The target was a cyanobacterial phytochrome chromophore attachment site domain-containing protein.

Target sequence: MSDSGLEKLLQRLTNSLTEDLLVQSVTDNIRNQLKVDRVVLYYFYRHWEGRVTFESLSAKKYSIWGSTGPDDCFNGEYAALYQNGRVSAIANIETAPIADCHRDFLREMEVKANLVVPVLPTSGLWGLLVAHHCQNSVDWSKSQITMMQAGANTLARSEIIAGS

Starting minibinder sequence: SEEEKEEKLEELSKQIDKYEADLKKTSKIMKKQNQKLQDKGGSMEELMELFEKQEKSLNKIRRAHGKVINKLIKEILNL

Predicted complex (target, then binder):
Amino acid sequence: MSDSGLEKLLQRLTNSLTEDLLVQSVTDNIRNQLKVDRVVLYYFYRHWEGRVTFESLSAKKYSIWGSTGPDDCFNGEYAALYQNGRVSAIANIETAPIADCHRDFLREMEVKANLVVPVLPTSGLWGLLVAHHCQNSVDWSKSQITMMQAGANTLARSEIIAGS
Amino acid sequence: SEEEKEEKLEELSKQIDKYEADLKKTSKIMKKQNQKLQDKGGSMEELMELFEKQEKSLNKIRRAHGKVINKLIKEILNL
Repeated sequence: MSDSGLEKLLQRLTNSLTEDLLVQSVTDNIRNQLKVDRVVLYYFYRHWEGRVTFESLSAKKYSIWGSTGPDDCFNGEYAALYQNGRVSAIANIETAPIADCHRDFLREMEVKANLVVPVLPTSGLWGLLVAHHCQNSVDWSKSQITMMQAGANTLARSEIIAGS
Repeated sequence: SEEEKEEKLEELSKQIDKYEADLKKTSKIMKKQNQKLQDKGGSMEELMELFEKQEKSLNKIRRAHGKVINKLIKEILNL
């Protein structure tokens, strides 16, 4: 049980993910309360370049696992808005005043309604918590937006996201 | 010595076992808490309290075990 033994034990420790339990609980609770099809966590591995790293789904067919984002038609100016607490609430992608390229991006994911809040630990914009409903439009209420923000704040305090 | 290193690796394995057991127990508790809140249609305030409670519970477990585990890792690396 030399350096190989230590490496195996460290691998076990890495696989015991406290943060996955919290992410699972928060995303599942939010999806159930909002009654939507998808709640996902986008992690930014680089400024305004991210990937879906976790999802809670009403059905397996709604999976967008591994999808990259944000939408290519957005630029770094949107990152500054989310860094400052922007919430994006789109009740109906077909009628909302959004760019055509953004609408097409959402259509590809079967999105009908979209709610996006930032995940903001002290280190800055870590990523986005995103709710999608795929079956019909949703008039996002203030309480639903607050619920998403509360979930994002809980995740932002977690060790894996806060960094310590 | 090689005997000291082997003894500390066995101790580290036992501490990781304890950590994993606590995580499994906590996961079951959290699933019951989630189901209870879902069944009663909990308020926003109740949901926020649940998130905070679960976050604090998991952090407490991670920090308590992390301190012991990190100390053992450092001791092994110094052998």

Every structure and every effect on binding described here was predicted by computer, and none was measured.

## Mutant 1: Q54I

Let's begin in the binder's second helix, where Gln54 formed a hydrogen bond with the target's Ser25. The Q54I substitution was predicted to have a neutral influence on binding, so the starting design remained the current lead. Isoleucine gave up the hydrogen bond and leaned against the target's Leu21 and Leu22 instead. The new hydrophobic contact may have roughly paid for the lost polar one.

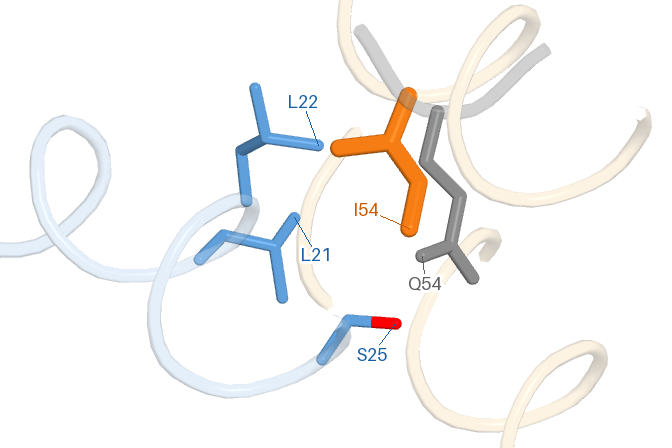
Q54I beside the target's Leu21, Leu22 and Ser25, with the old side chain in gray, the new one in orange and target residues in blue. Here and below, any dashes link polar atoms that lie close in one sampled model; some don't hold up in repeat predictions, and the text doesn't count them.

## Mutant 2: S27P

In the binder's first helix, Ser27 rested against the target's Leu21. In the presence of S27P, predicted binding appeared greatly diminished, and we kept the current lead. The mutant could not be placed reliably on the target. Proline lacks a backbone amide hydrogen and tends to kink helices, so the likely problem was distortion of a helix that lined the interface.

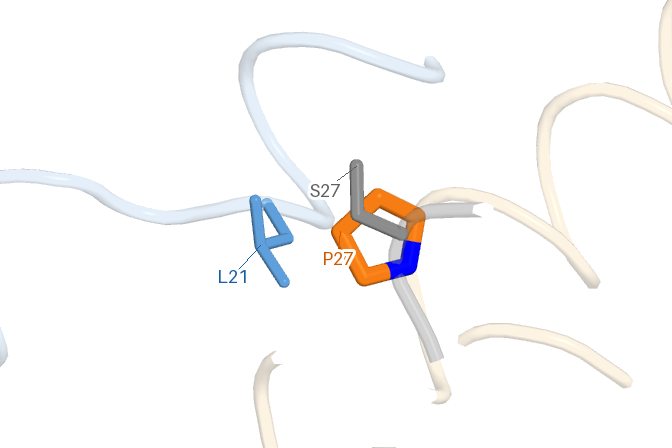
S27P and the target's Leu21.

## Mutant 3: L58G

The binder's Leu58, in the second helix, touched the target's Thr18, Leu21 and Leu22. It seemed from the prediction that L58G, when placed in the current lead, was unfavorable to binding, and it was dropped. The modelled complex was too uncertain for us to read contacts from it. Glycine removes the side chain and also makes a helix more flexible, and either could have contributed.

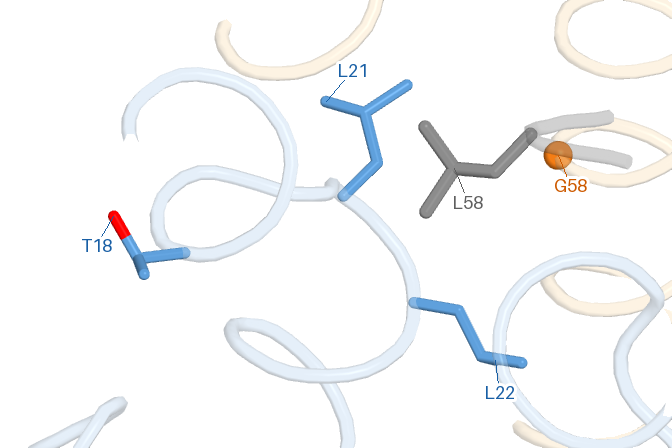
L58G near the target's Thr18, Leu21 and Leu22.

## Mutant 4: F51Q

On the same binder helix, Phe51 sat among the target's Val26, Asn29, Ile30, Gly151 and Thr154. The F51Q variant's affinity was estimated to be lower than that of the current lead, which stayed in place. No dependable binding arrangement emerged. The aromatic ring had spanned a largely nonpolar space between target helices, which a slimmer, polar glutamine probably filled poorly.

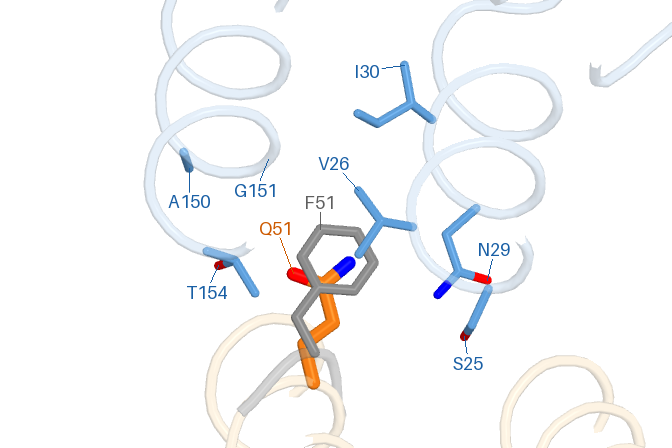
F51Q among target residues including Val26, Asn29, Ile30, Gly151 and Thr154.

## Mutant 5: E55L

One helical turn along, the binder's Glu55 touched the target's Leu22 and formed a salt bridge with its Arg157. One would have expected the E55L variant to bind much more tightly than the current lead, and it became the new lead.

Leucine kept the Leu22 contact and also nestled against the target's Thr154, Arg157 and Ser158. Meanwhile, the binder's Glu52 picked up a salt bridge to Arg157. The design thus seemed to gain a better nonpolar fit while a neighbor took over the charge pairing.

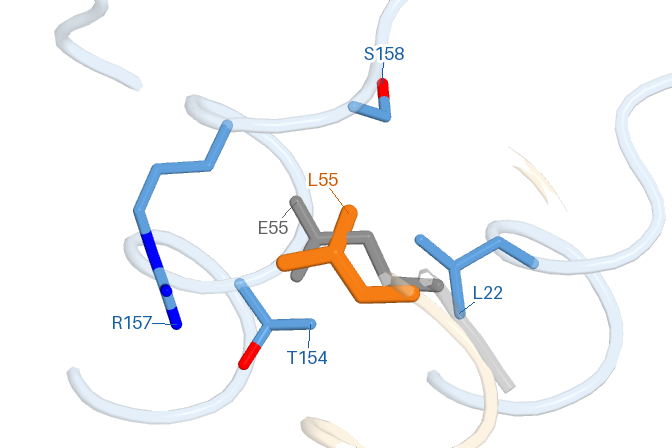
E55L with the target's Leu22, Thr154, Arg157 and Ser158.

## Mutant 6: S13D

Back in the binder's first helix, Ser13 lay against the target's Leu9. S13D was computed to have a neutral influence on binding and was not kept. Aspartate held the Leu9 contact and added a salt bridge to the target's Arg12. The binder's Asp17 and Glu20 had paired with that arginine from the start, so another acid may have had little to add.

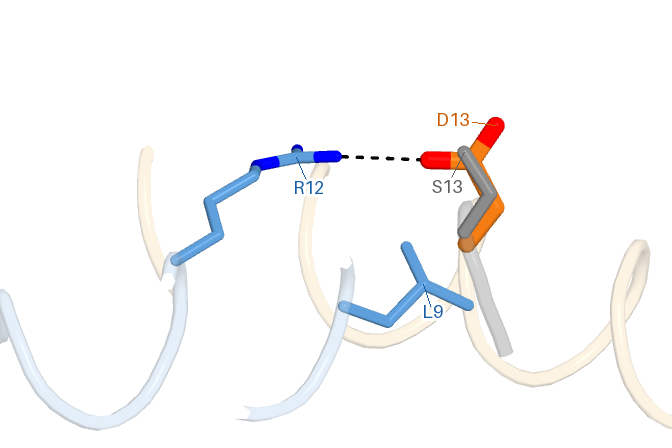
S13D with the target's Leu9 and Arg12.

## Mutant 7: I76A

Near the binder's C-terminus, Ile76 contacted the target's Leu6. With I76A present, modelled binding appeared unaffected, and the current lead stood. Alanine made no lasting contact with the target, but the binder's neighboring Leu77 now touched Leu6. This end of the interface apparently had some slack.

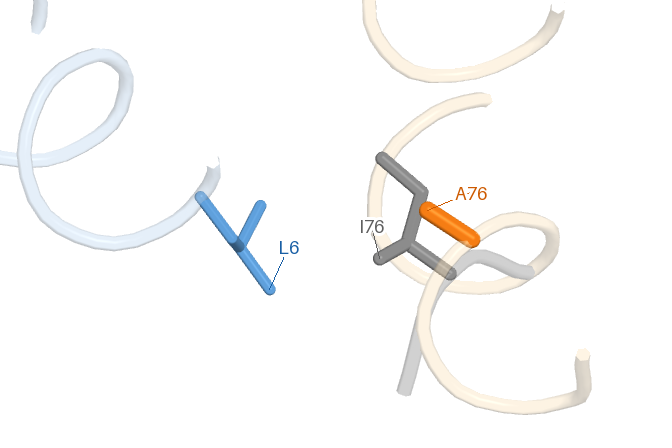
I76A and the target's Leu6.

## Mutant 8: K5H

Near the binder's other terminus, Lys5 formed a salt bridge with the target's Asp3. Placed in the current lead, K5H seemed inconsequential for predicted binding, so we left it out. Histidine still touched Asp3 and made a hydrogen bond to it. Either polar partner may have sufficed, or this peripheral contact may have counted for little.

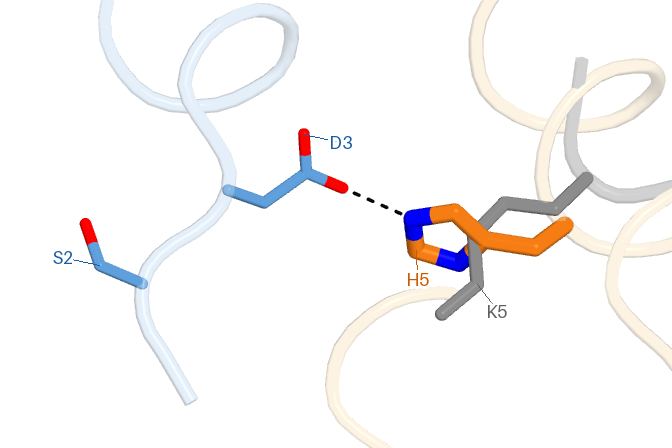
K5H beside the target's Ser2 and Asp3.

## Mutant 9: L55N

The binder's Leu55 was in contact with the target's Leu22, Thr154, Arg157 and Ser158. The L55N variant's affinity was estimated to be far below that of the current lead, so leucine stayed. Asparagine retained only the contact with Leu22. It is close to leucine in size, which suggested that the site depended on nonpolar character as well as bulk.

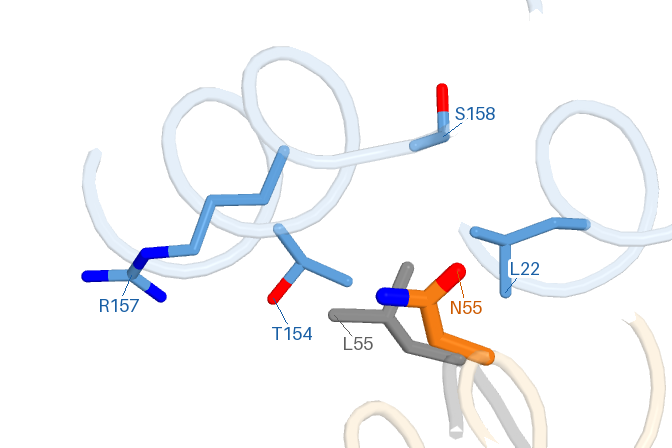
L55N with the target's Leu22, Thr154, Arg157 and Ser158.

## Mutant 10: Q38K

Late in the binder's first helix, Gln38 made a hydrogen bond to the target's Asn32. One would have expected the Q38K variant to bind about as tightly as the current lead, and it was not carried forward. Lysine lay against Asn32 without the hydrogen bond. That bond had also disappeared in the S13D and K5H mutants with no clear predicted cost, so it was probably dispensable.

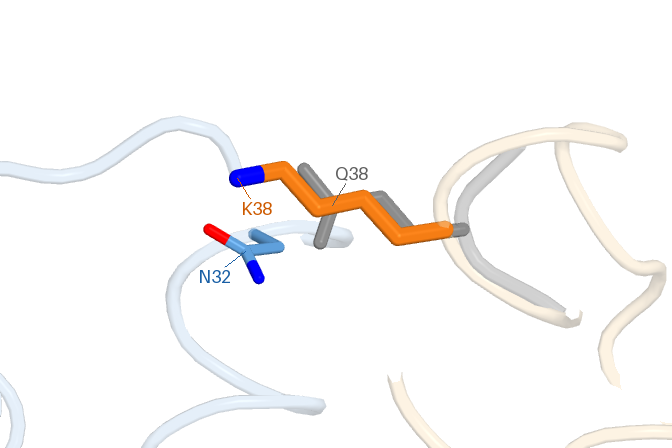
Q38K and the target's Asn32.

## Mutant 11: L55S

We returned to the binder's Leu55 and its target neighbors, Leu22, Thr154, Arg157 and Ser158. Here the L55S substitution was predicted to disfavor binding, and the current lead was retained. Serine touched Leu22 alone. Small and polar, it presumably left leucine's space underfilled, although the contacts did not explain why its predicted penalty was milder than asparagine's.

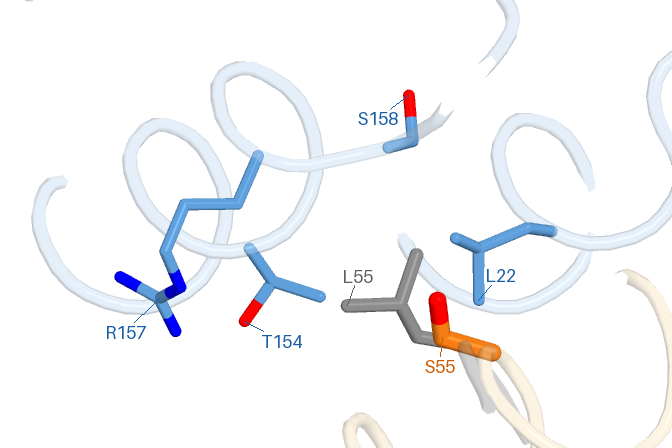
L55S with the target's Leu22, Thr154, Arg157 and Ser158.

## Mutant 12: S13E

The binder's Ser13, still resting against the target's Leu9, was next replaced by glutamate. In the presence of S13E, computed binding appeared unaffected, and we kept serine. Like aspartate, glutamate preserved the Leu9 contact and formed a salt bridge with the target's Arg12. Acids of both lengths had now reached that arginine without a predicted benefit, consistent with its already being well served.

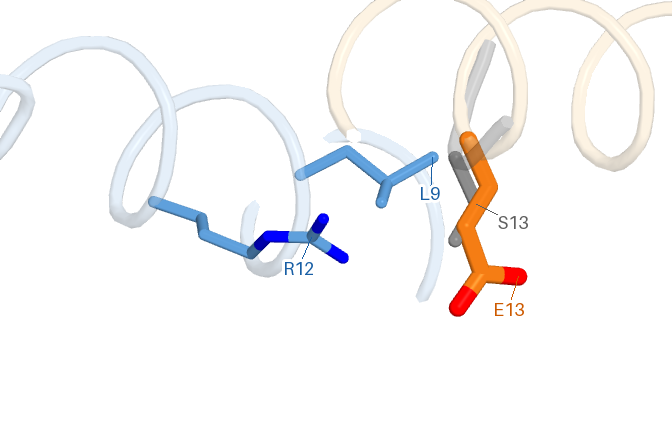
S13E with the target's Leu9 and Arg12.

## Mutant 13: L55Q

In this mutant, glutamine replaced the binder's Leu55, which had fitted against the target's Leu22, Thr154, Arg157 and Ser158. According to the prediction, L55Q was strongly unfavorable to binding, and the current lead was unchanged.

Glutamine kept only Leu22. The binder's Phe51 also lost touch with the target's Ile30 and Gly151, and the salt bridge from the binder's Glu52 to Arg157 disappeared. Glutamate, asparagine, serine and glutamine had all fared worse here than leucine, pointing to a preference for a hydrophobic side chain.

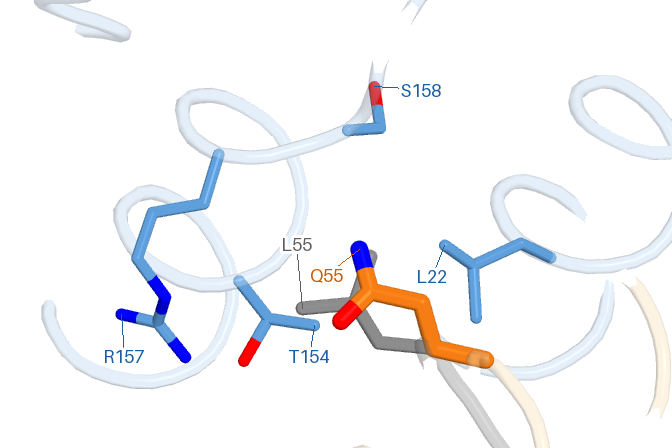
L55Q with the target's Leu22, Thr154, Arg157 and Ser158.

## Mutant 14: R62H

Farther along the second helix of the current lead, Arg62 made a hydrogen bond to the backbone of the target's Glu19 and touched its Ile160. The R62H variant's affinity was estimated to be higher, and it became the current lead, now carrying both E55L and R62H.

Histidine gave up the hydrogen bond and settled against the target's Glu159 and Ile160. Its compact ring may have fitted this surface better than the long, flexible arginine.

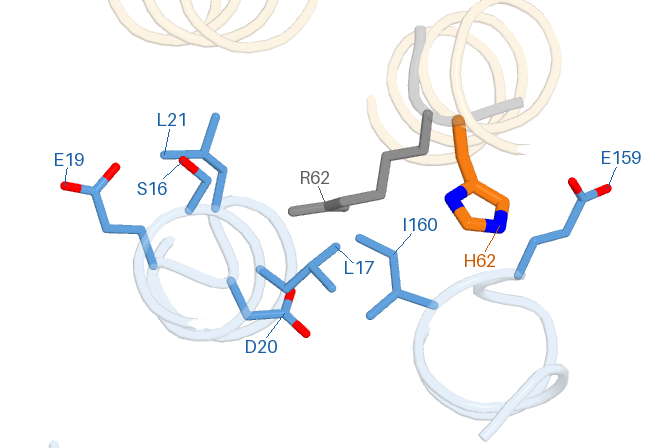
R62H among target residues including Glu19, Glu159 and Ile160.

## Mutant 15: Q54V

The binder's Gln54 still formed its hydrogen bond with the target's Ser25. One would have expected the Q54V variant to bind far more weakly than the current lead, so glutamine stayed. The prediction gave no trustworthy placement for this mutant.

Losing the hydrogen bond could hardly be the whole explanation, since isoleucine had been tolerated. The shorter valine perhaps could not make up for it by reaching the target's Leu21 and Leu22. However, isoleucine had been tried before E55L and R62H were added, so the comparison was imperfect.

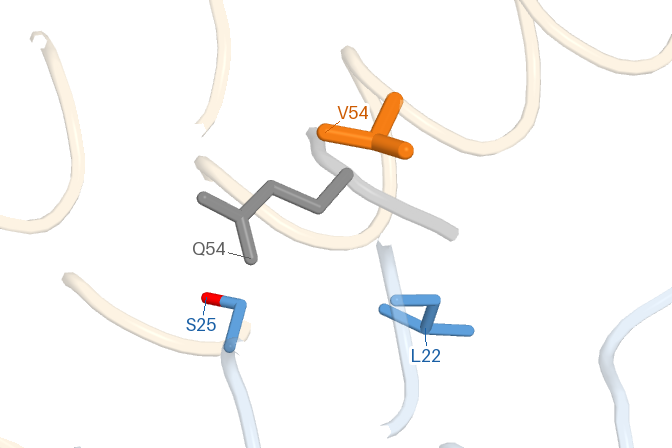
Q54V near the target's Leu22 and Ser25.

## Mutant 16: M48E

Early in the binder's second helix, Met48 lay against the target's Ala150. M48E was predicted to have a neutral influence on binding and was not adopted. Glutamate maintained the same contact. Plausibly, the nonpolar stem of its side chain covered the small alanine while its charge remained exposed to water.

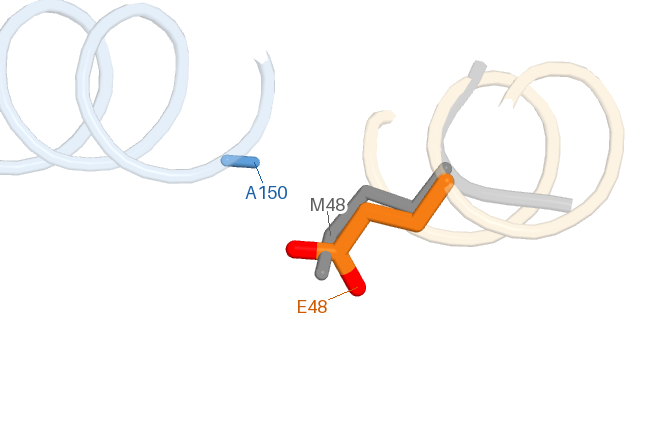
M48E and the target's Ala150.

## Mutant 17: Q15E

Gln15, in the binder's first helix, made no consistent contact with the target. In the presence of Q15E, predicted binding appeared enhanced, and this mutant became the current lead. Glutamate had no consistent target partner either, although the binder's Glu20 gained a packing contact with the target's Ser16. The contacts did not really explain the improvement; an indirect effect on the helix or on overall charge was possible.

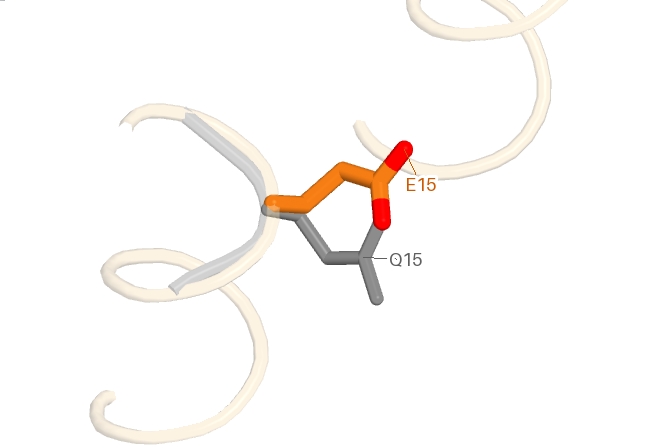
Q15E, with no target residue close enough to be drawn.

## What this target wanted from a binder

The best design overall combined Q15E, E55L and R62H. It had a confidently modelled interface and was predicted to bind far better than the starting design.

Final sequence: SEEEKEEKLEELSKEIDKYEADLKKTSKIMKKQNQKLQDKGGSMEELMELFEKQLKSLNKIHRAHGKVINKLIKEILNL

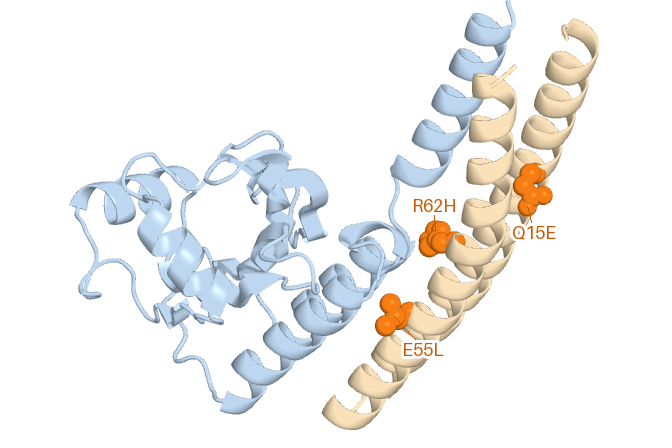
The final complex, with the target in pale blue, the binder in pale orange and the side chains that differ from the start as orange spheres.

So what did the predictions favor? Above all, they favored large hydrophobic side chains along the binder's second helix. Phe51 sat between target helices near Val26, Ile30 and Gly151, Leu55 lay between the target's Leu22 and Thr154, and Leu58 covered the target's Leu21 and Leu22. Every polar or much smaller alternative tried at these positions was computed to be worse.

Around that core, the predictions favored histidine over arginine at binder position 62, against the target's Glu159 and Ile160, and glutamate at position 15, for reasons that remained unclear. Position 54 accepted glutamine, hydrogen bonded to the target's Ser25, or, in the starting design, isoleucine. The binder's Glu52 paired with the target's Arg157, and its Asp17 and Glu20 with the target's Arg12, though none of these acids was itself substituted.

Binder positions 5, 13, 38, 48 and 76 tolerated the substitutions tried, and an extra salt bridge to the target's Arg12 brought no predicted gain. The things to avoid, by these predictions, were polar residues at binder positions 51 and 55, glycine at 58, valine at 54, and proline within the first helix at 27.